# Mutations in an antibody Fv designed against a Methylocystis MarR family regulator

The target is a MarR family winged helix-turn-helix transcriptional regulator from Methylocystis, possibly a single domain of it.

Target sequence: MAFSEQVAADHGVTVQWYQALLVVRTFRGAKHISVGELAEQLMIRDHSAAELVSRLAQAKLVRRKTDPTDRRRSLVVITRAGDRRLSELAAVHLKKLRDTRGALLNFFRTATGSQ

Starting Fv, numbered sequentially along each chain: VH: EVQLVQSGAEVKKPGASVKVSCKASGYTSKYDIIYWVRQAPGQGLEWIGEITTSNGNTNFNEKFKSRATLTVDTSTSTAYLELSSLRSEDTAVYYCAREPLYHYWGQGTLVTVSS VL: DIQMTQSPSSLSASVGDRVTITCKASQNIFNFLAWFQQKPGKAPKGLIRSATTLQSGVPSRFSGSGSGTDFTLTISSLQPEDFATYYCQQLMSDTLTFGQGTKVEIK

Backbone model:
């Protein structure tokens, strides 16, 4: 419980979770991906992807299921709560980029006297 | 920022259908979810359902699932709620809302169902 | 469905008062909770998302706390524009549910 609040407030973890949820939702249009495929897409080790999936699943943003076409594969699937969180994180992430860009542009304008 | 402008008030007879529009202006994310909520006179808020704008995926309150249709026209940035087989209990203000980050709702559309 | 129960149903307060509203979920919803403000005749407005995160443009006198099943909205120093009805909503399950609302009235 407290872990989920800390993770949601952590700016760096928010970006990592956004990227993971985005990949899970969009991979080959299927809304699912294996842990190995997720590791490849995020350019991280399989162990790190497995830990990330475990944290996301504990937060109820994804779930695991057995691949119906290959019962030895475990797939990562986004939940409805995950879809809602992805929508939220996408908006927050984009707002931070716009706010940061605006602050930098103002800084450069005042620093260069170009305004 | 984003504003949500809804269609005007409607008066309907029992058994009819109503279609409420919700036009978004300003920025929209392709991961946006449009929420639909209603409020009967003197009552609290009741969630009807939601639609993901990029792919049209919907999720409904079971109470409305057989009578409600949610759609999005991305070319006009307009979401629609259609509610069929209207009853007097459906008299309410109908709201659209976007993802919690933007926290603003449409102005509401009063739908009155009476003989 | 996950039931959301707000307490109190209504309260009277004066400008400057500290106001606390609680919301209890019938099962663990982690931090999937939002708070909304609604003034008479107006659409609701988002205040808090993810239990504790203040929405853009919302004054810092508003804060949210809690996780799991017990959540609190706090207004540290009530202002004239804060007299409204407040709703919580869970966003964890497929079916989203609101609390019944808490009306904050002028004393």
């Amino acid at each position: 419980m407290a872990f989920s609040e800390q993770v949601a407030a952590d700016h760096g973890v928010t970006v990592q979770w956004y990227q993971a949820l985005l990949v899970v939702r969009t991979f080959r249009g299927a809304k699912h991906i294996s842990v190995g495929e997720l590791a490849e897409q995020l350019m991280i080790r399989d162990h790190s992807a497995a830990e990330l999936v475990s944290r996301l699943a504990q937060a109820k943003l994804v779930r695991r299921k057995t691949d119906p076409t290959d019962r030895r594969r475990s797939l990562v699937v986004i939940t409805r709560a995950g879809d809602r969180r992805l929508s939220e994180l996408a908006a927050v992430h984009l707002k931070k980029l716009r706010d940061t860009r605006g602050a930098l542009l103002n800084f450069f304008r005042t620093a260069t006297g170009s305004q | 920022e984003v504003q949500l402008v809804q269609s005007g008030a409607e008066v309907k007879k029992p058994g009819a259908s109503v279609k409420v529009s919700c036009k978004a202006s300003g920025y929209t994310s392709k991961y946006d979810i449009i929420y639909w909520v209603r409020q009967a006179p003197g009552q609290g808020l009741e969630w009807i359902g939601e639609i993901t704008t990029s792919n049209g995926n919907t999720n409904f309150n079971e109470k409305f699932k057989s009578r409600a249709t949610l759609t999005v026209d991305t070319s006009t940035s307009t979401a629609y709620l259609e509610l069929s087989s209207l009853r007097s209990e459906d008299t309410a203000v109908y709201y659209c809302a976007r993802e919690p980050l933007y926290h603003y709702w449409g102005q509401g559309t009063l739908v009155t169902v009476s003989s | 469905d996950i039931q959301m129960t707000q307490s109190p149903s209504s309260l009277s307060a004066s400008v400057g008062d500290r106001v606390t509203i609680t919301c209890k979920a019938s099962q663990n919803i982690f931090n999937f909770l939002a708070w909304f403000q609604q003034k008479p005749g107006k659409a609701p407005k988002g205040l808090i998302r993810s239990a504790t995160t203040l929405q853009s443009g919302v004054p810092s006198r508003f804060s949210g706390s809690g996780s799991g099943t017990d959540f609190t909205l706090t207004i540290s120093s009530l202002q004239p524009e804060d007299f409204a009805t407040y709703y919580c909503q869970q966003l964890m399950s497929d079916t989203l549910t609101f609390g019944q609302g808490t009306k904050v009235e002028i004393k």

All structures and effects on binding described here come from computational prediction, not from laboratory measurement.

## 1. Heavy-chain Y27F/Y31I

The predicted outcome of heavy-chain Y27F/Y31I is a loss of binding. In the starting design, these CDR-H1 tyrosines meet helical parts of the target: Y27 rests against target L94, while Y31 contacts target L22, R25 and A90 and hydrogen-bonds through its backbone to target S87. The candidate cannot be placed reliably on the target. Losing the broad ring at position 31 may matter, but the mutations are not tested separately.

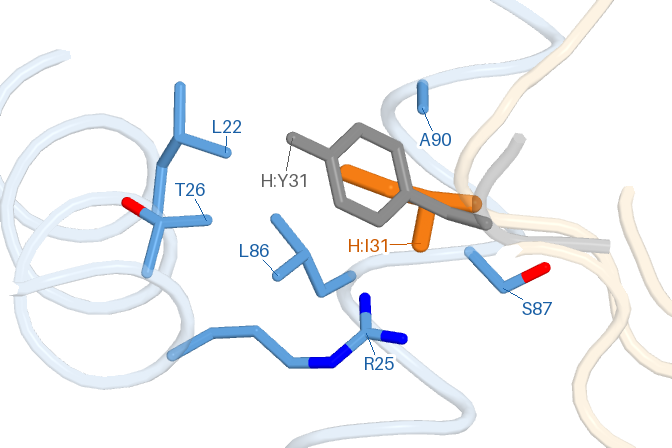
Heavy-chain Y31I is shown near target L22, R25, S87 and A90, with the old side chain gray, the new one orange and target residues blue. These views use one predicted model apiece and draw its polar contacts as dashes; only those that persist from model to model count as bonds in the text.

## 2. Heavy-chain E50D/T52L/N59E

Modelling suggests that heavy-chain E50D/T52L/N59E strengthens binding. E50 forms salt bridges with target R80 and R84, whereas the shorter D50 engages only R80, by a salt bridge and a backbone hydrogen bond. T52 and N59 make marginal contact, but L52 lies against target R80 and D83, and E59 against R80. Heavy-chain N57 also gains hydrogen bonds to R80, and light-chain D94 trades its bond with R84 for one to the R80 backbone.

CDR-H2 thus gathers around one arginine, plausibly matching its charged tip with acids and its aliphatic stem with leucine. This candidate becomes the parent sequence.

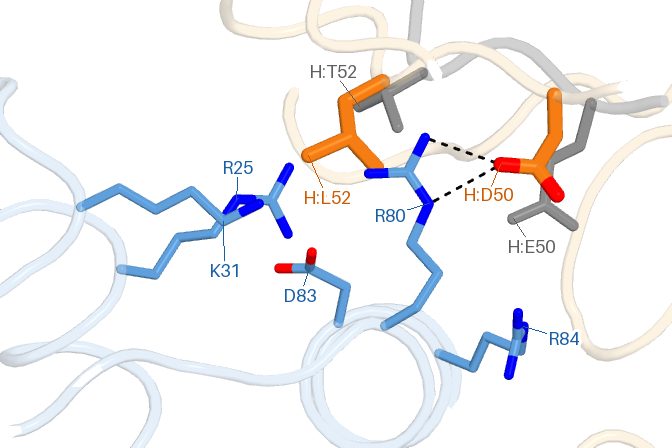
Heavy-chain T52L and E50D are shown with target R25, K31, R80, D83 and R84.

## 3. Heavy-chain D32H/N57Y

When introduced into this binder, heavy-chain D32H/N57Y is predicted to impair binding severely. D32 only grazes target S87, but N57 hydrogen-bonds to target K31 and R80. No dependable complex emerges for the candidate. A bulky tyrosine probably cannot reproduce the bonds of the compact amide, although H32 may also contribute.

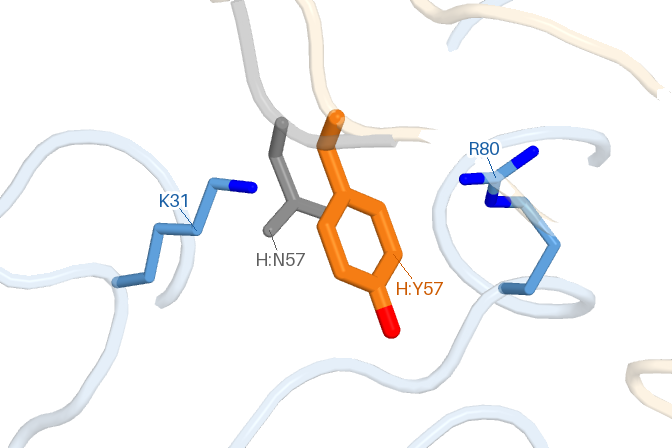
Heavy-chain N57Y is shown with target K31 and R80.

## 4. Heavy-chain S54D/L101G

With heavy-chain S54D/L101G, binding is expected to increase relative to the parent sequence. In CDR-H2, the hydrogen bond from S54 to target R25 becomes a salt bridge from D54. In CDR-H3, L101 scarcely reaches target E88, and G101 makes no lasting contact. Heavy-chain D32 gains a hydrogen bond to target S87. Charge pairing with R25 is the likeliest explanation, though the glycine may help too. Both mutations are carried forward.

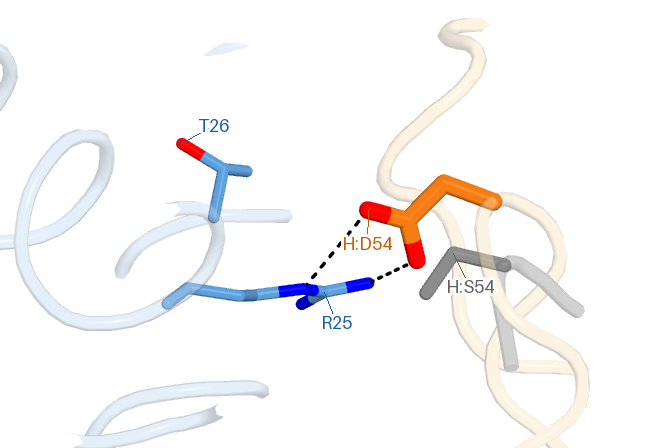
Heavy-chain S54D is shown with target R25 and T26.

## 5. Heavy-chain K30N and light-chain L91F

The computed outcome of heavy-chain K30N with light-chain L91F is weaker binding. K30 brushes target T112 and Q115, and N30 holds no persistent contact. In CDR-L3, F91 keeps the packing and backbone hydrogen bond that L91 makes with target R84.

Elsewhere, heavy-chain D50 gains a salt bridge to R84 and heavy-chain P100 meets target A91. However, heavy-chain D32 loses its bond to target S87, and heavy-chain E99 comes close to target E88. Repulsion between these glutamates may outweigh the gains.

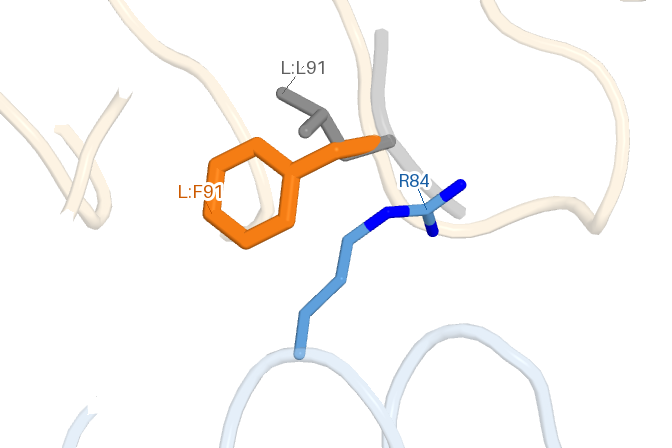
Light-chain L91F is shown with target R84.

## 6. Heavy-chain Y27R/D50L

Heavy-chain Y27R/D50L appears in the model to weaken binding greatly. In the parent sequence, Y27 lies against target R98 and D50 pairs with target R80. The candidate's position on the target is unresolved. Both mutations look electrostatically unfavorable: one puts an arginine beside another, and the other removes the counter-charge for R80.

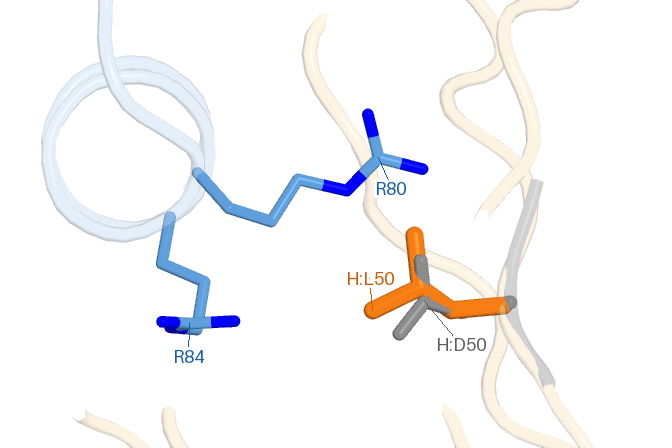
Heavy-chain D50L, overlaid on the parent's pose, is shown with target R80 and R84.

## 7. Heavy-chain Y35E and light-chain L91M

Introducing heavy-chain Y35E with light-chain L91M sharply impairs predicted binding. Y35 lies at the fringe of target R84, which L91 both packs against and hydrogen-bonds through its backbone. No reliable binding mode is found. An acid near arginine might seem suitable, but position 35 typically lies near the junction of the two variable domains, where replacing a ring with a charge could disturb the site.

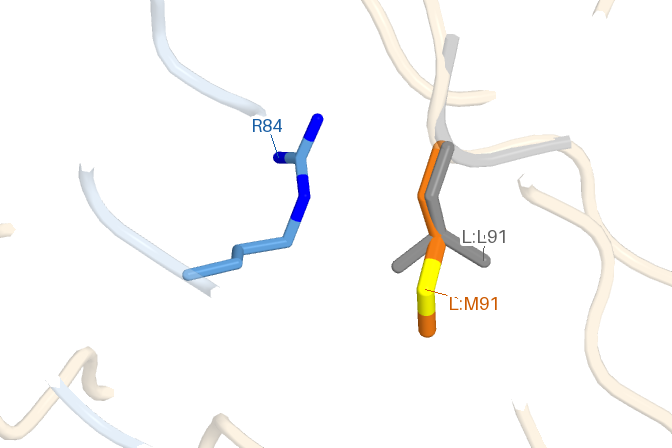
Light-chain L91M, overlaid on the parent's pose, is shown with target R84.

## 8. Heavy-chain Y27E/D54S

For heavy-chain Y27E/D54S, binding is expected to fall below that of the parent sequence. E27 keeps the tyrosine's packing against target R98 and adds a backbone hydrogen bond to it, plus salt bridges to target R98 and R101. Meanwhile, S54 reduces the salt bridge with target R25 to a hydrogen bond, and heavy-chain D32 loses its bond to target S87. The new charge pairs apparently fail to compensate, which supports a role for D54 without isolating it.

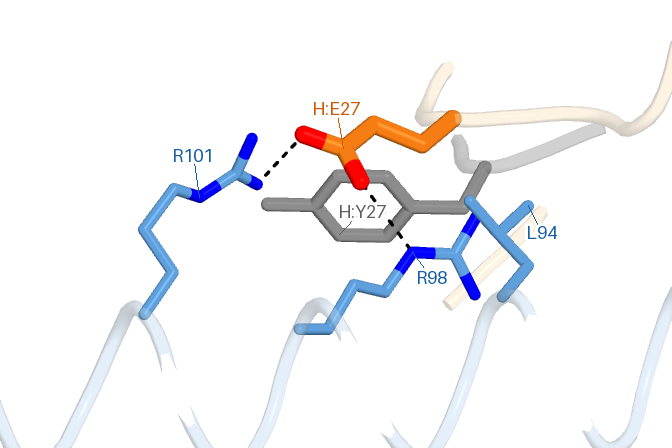
Heavy-chain Y27E is shown with target L94, R98 and R101.

## 9. Heavy-chain S29Q/I33L

The modelled outcome of heavy-chain S29Q/I33L is a loss of binding. Q29 contacts target A90, as S29 does. I33 fits against target D83, R84 and S87, whereas L33 only skims these residues and R80. Heavy-chain Y31 also loses contact with A90, and heavy-chain D32 its bond to S87. The β-branched isoleucine may suit this helical surface better than its isomer.

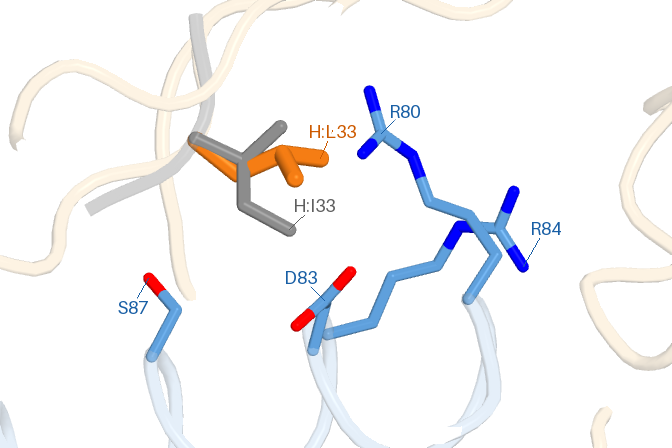
Heavy-chain I33L is shown with target R80, D83, R84 and S87.

## 10. Light-chain F30Y/M92L

The prediction is that light-chain F30Y/M92L strengthens binding. In CDR-L1, Y30 retains the phenylalanine's packing against target K60, a loop residue, and adds a hydrogen bond to it. In CDR-L3, M92 has little contact with target R84, while L92 settles against K60. Heavy-chain Y27 regains contact with target L94. Lysine offers a nonpolar stem and a polar tip, and this pair plausibly serves both. The candidate becomes the parent sequence.

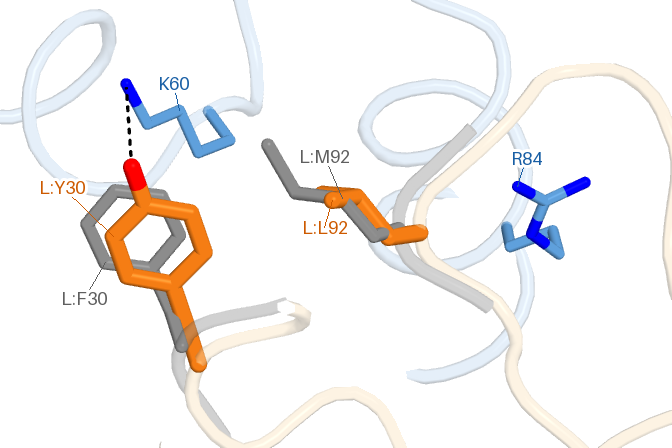
Light-chain M92L and F30Y are shown with target K60 and R84.

## 11. Light-chain L92F/S93T

When introduced into this binder, light-chain L92F/S93T lowers predicted binding. F92 still lies against target K60, and T93 preserves the backbone hydrogen bond from S93 to target R84. The contacts do not explain the decline.

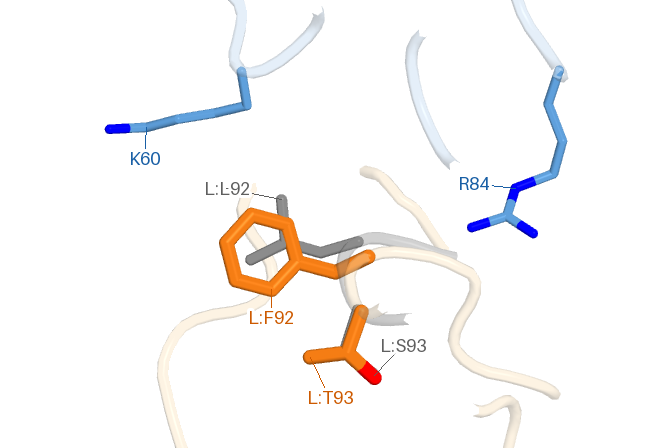
Light-chain L92F and S93T are shown with target K60 and R84.

## 12. Heavy-chain D32Y and light-chain S93V

With heavy-chain D32Y and light-chain S93V, binding is expected to decrease markedly. Position 32 only grazes target S87 both before and after, but V93 loses the serine's backbone hydrogen bond to target R84. Heavy-chain Y31 gives up target L22 and its backbone bond to S87, instead hydrogen-bonding to target D83 and leaning on S87. Heavy-chain I33 loses contact with D83. Since T93 keeps the R84 bond, a hydroxyl at that position may help hold CDR-L3 in shape, while Y32 may displace its neighbors.

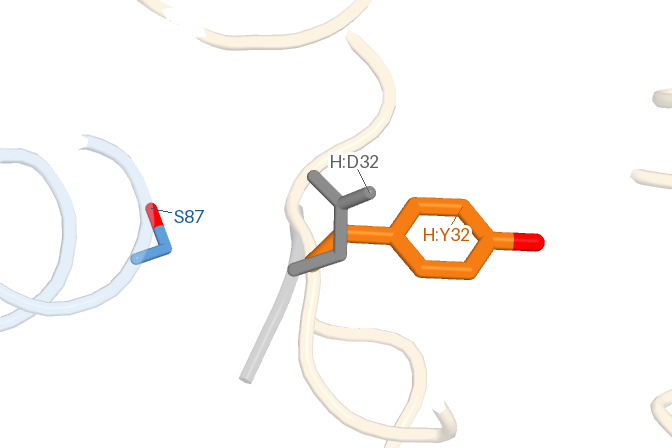
Heavy-chain D32Y is shown with target S87.

## 13. Heavy-chain S29R/Y35W/L52F

The predicted outcome of heavy-chain S29R/Y35W/L52F is reduced binding. R29 rests on target A91 and L94, which S29 hardly reaches in this parent, and W35 loses the tyrosine's faint contact with target R84. F52 meets target R25, R80 and D83, as L52 does. However, heavy-chain N57 loses its hydrogen bonds to R80, and heavy-chain I33 its contact with D83. The larger side chains may crowd the arrangement around R80.

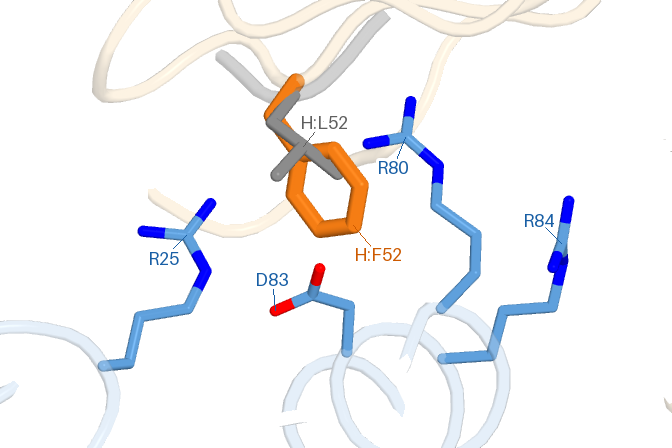
Heavy-chain L52F is shown with target R25, R80, D83 and R84.

## 14. Heavy-chain S29G/Y31R

According to the model, heavy-chain S29G/Y31R weakens binding. G29 loses the serine's light contact with target A90, A91 and L94. R31 keeps the tyrosine's contact with target L22 and backbone bond to target S87, but not its contact with A90. Arginine may cover this nonpolar patch less well than a ring, and glycine may loosen CDR-H1.

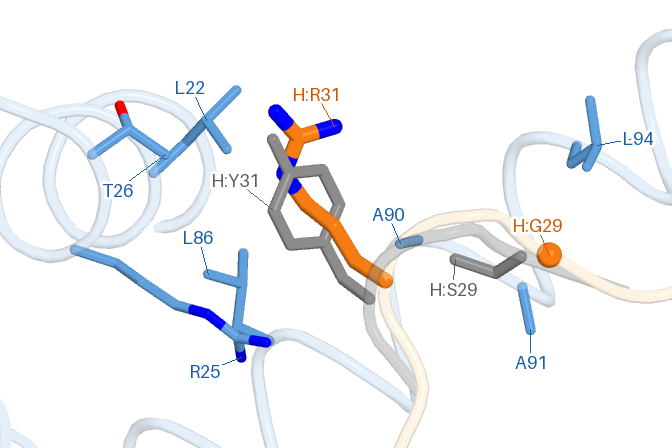
Heavy-chain Y31R and S29G are shown with target residues including L22, R25, A90, A91 and L94.

## 15. Light-chain F32V/L92V/L96D

Placed in this binder, light-chain F32V/L92V/L96D is computed to impair binding severely. In the parent sequence, F32 covers target K60, L61 and A81, L92 adjoins K60, and L96 lies against target R84. The candidate has no well-defined docking position. The valines reduce nonpolar surface, and aspartate, despite its opposite charge, may be a poor substitute for leucine packing against the arginine.

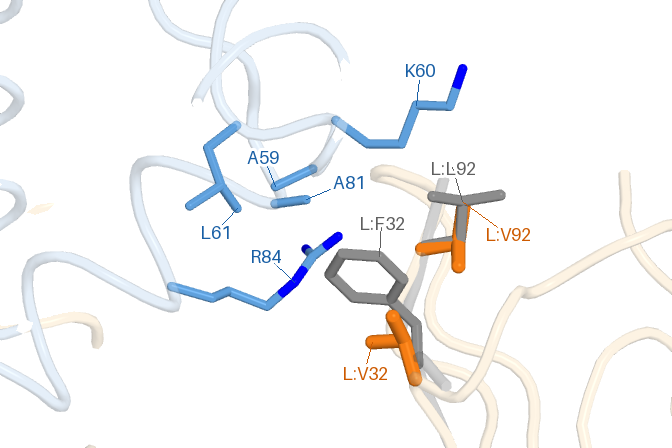
Light-chain F32V and L92V, overlaid on the parent's pose, are shown with target A59, K60, L61, A81 and R84.

## 16. Heavy-chain Y31D and light-chain L92M/D94E

For heavy-chain Y31D with light-chain L92M/D94E, binding is expected to drop far below that of the parent sequence. Y31 contacts target L22, A90 and S87, while L92 and D94 lie against target K60 and R80, respectively. The model gives no trustworthy complex. Methionine at position 92 is compatible with a bound pose in earlier parents, and D94E is conservative, so a charge facing the nonpolar L22 patch is the main suspect.

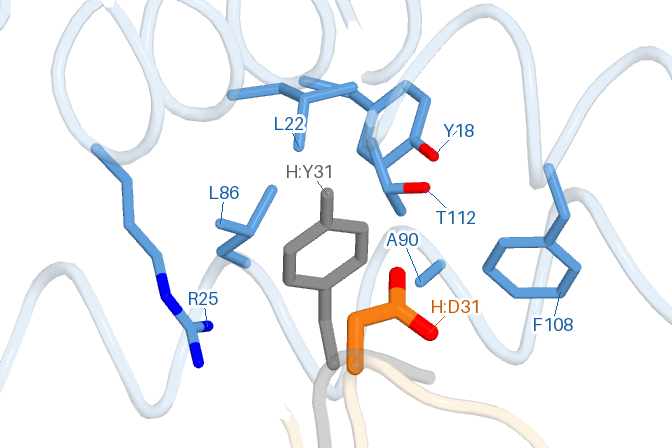
Heavy-chain Y31D is shown with target residues including Y18, L22, R25, L86 and A90.

## 17. Heavy-chain E99G/P100G

The modelled outcome of heavy-chain E99G/P100G is a gain in binding. E99 rests on target S87, and P100 has no stable contact. G99 touches the target only lightly, but the G100 backbone hydrogen-bonds to target S87 and E88. Heavy-chain G101 adds a backbone bond to E88, and heavy-chain H103 both hydrogen-bonds to E88 and lies against it. In exchange, heavy-chain Y27 loses target L94, Y31 its backbone bond to S87, and I33 target D83.

Removing an acid near E88 and replacing proline, which lacks a backbone NH, probably lets a more flexible CDR-H3 approach the helix. Both mutations are carried forward.

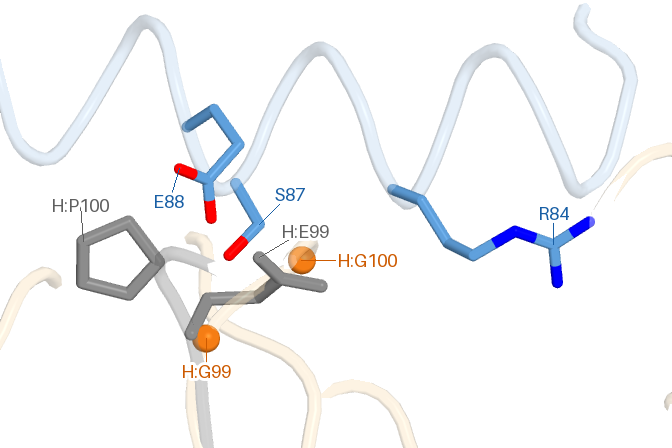
Heavy-chain E99G and P100G are shown with target R84, S87 and E88.

## 18. Heavy-chain L52E/E59W/G100K

Modelling indicates that heavy-chain L52E/E59W/G100K greatly weakens binding. In the parent sequence, L52 contacts target R80 and D83, E59 contacts R80, and the G100 backbone bonds to target S87 and E88. The candidate cannot be positioned with confidence. E52 may repel D83, W59 replaces an acid beside R80 with bulk, and K100 may obstruct the close backbone approach.

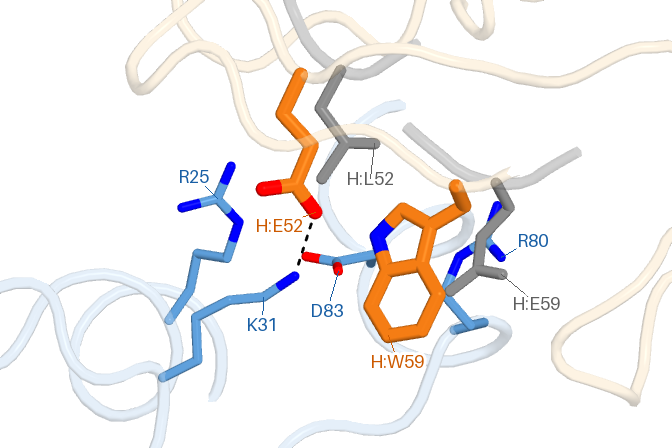
Heavy-chain L52E and E59W are shown with target R25, K31, R80 and D83.

## Final design and the preferences of the target

Candidate 17 is the best overall, with a confidently modelled interface and far better predicted binding than the starting design. It carries heavy-chain E50D/T52L/S54D/N59E/E99G/P100G/L101G and light-chain F30Y/M92L.

Final sequence: VH: EVQLVQSGAEVKKPGASVKVSCKASGYTSKYDIIYWVRQAPGQGLEWIGDILTDNGNTEFNEKFKSRATLTVDTSTSTAYLELSSLRSEDTAVYYCARGGGYHYWGQGTLVTVSS VL: DIQMTQSPSSLSASVGDRVTITCKASQNIYNFLAWFQQKPGKAPKGLIRSATTLQSGVPSRFSGSGSGTDFTLTISSLQPEDFATYYCQQLLSDTLTFGQGTKVEIK

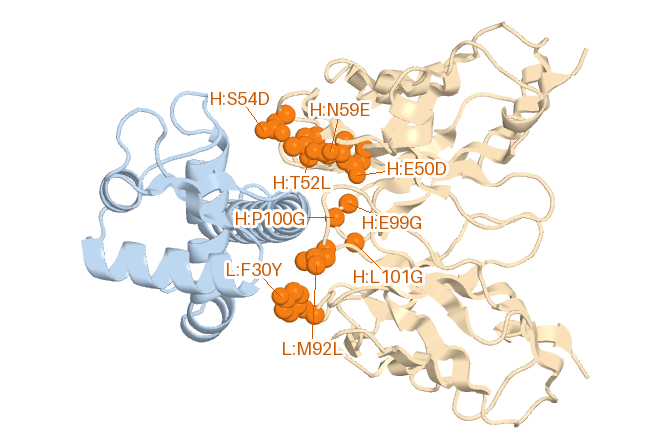
The final complex is shown with the target pale blue, the binder pale orange and the side chains that differ from the start as orange spheres.

The predictions favor a binder that follows the target helix carrying R80, R84, S87 and E88, with flanking contacts at R25, L22 and K60. Because every candidate combines mutations, individual preferences remain inferences.

Target R80 favors acidic and polar partners at heavy-chain D50, N57 and E59, with leucine at position 52, and target R25 favors the acid of heavy-chain D54. Target R84 is best served by packing from light-chain L91 and L96 and backbone hydrogen bonds from L91 and S93. Target S87 and E88 suit a glycine-rich CDR-H3 that presents its backbone, supported by heavy-chain D32 and H103. Target K60 favors the rings of light-chain Y30 and F32 alongside L92, and target L22 the ring of heavy-chain Y31.

The predictions disfavor extra bulk around R80, like charges beside E88, D83 or R98, and charged replacements for the nonpolar residues that cover L22 and R84. Even on this arginine-rich surface, added acids appear useful only where the existing packing and hydrogen bonds are largely preserved.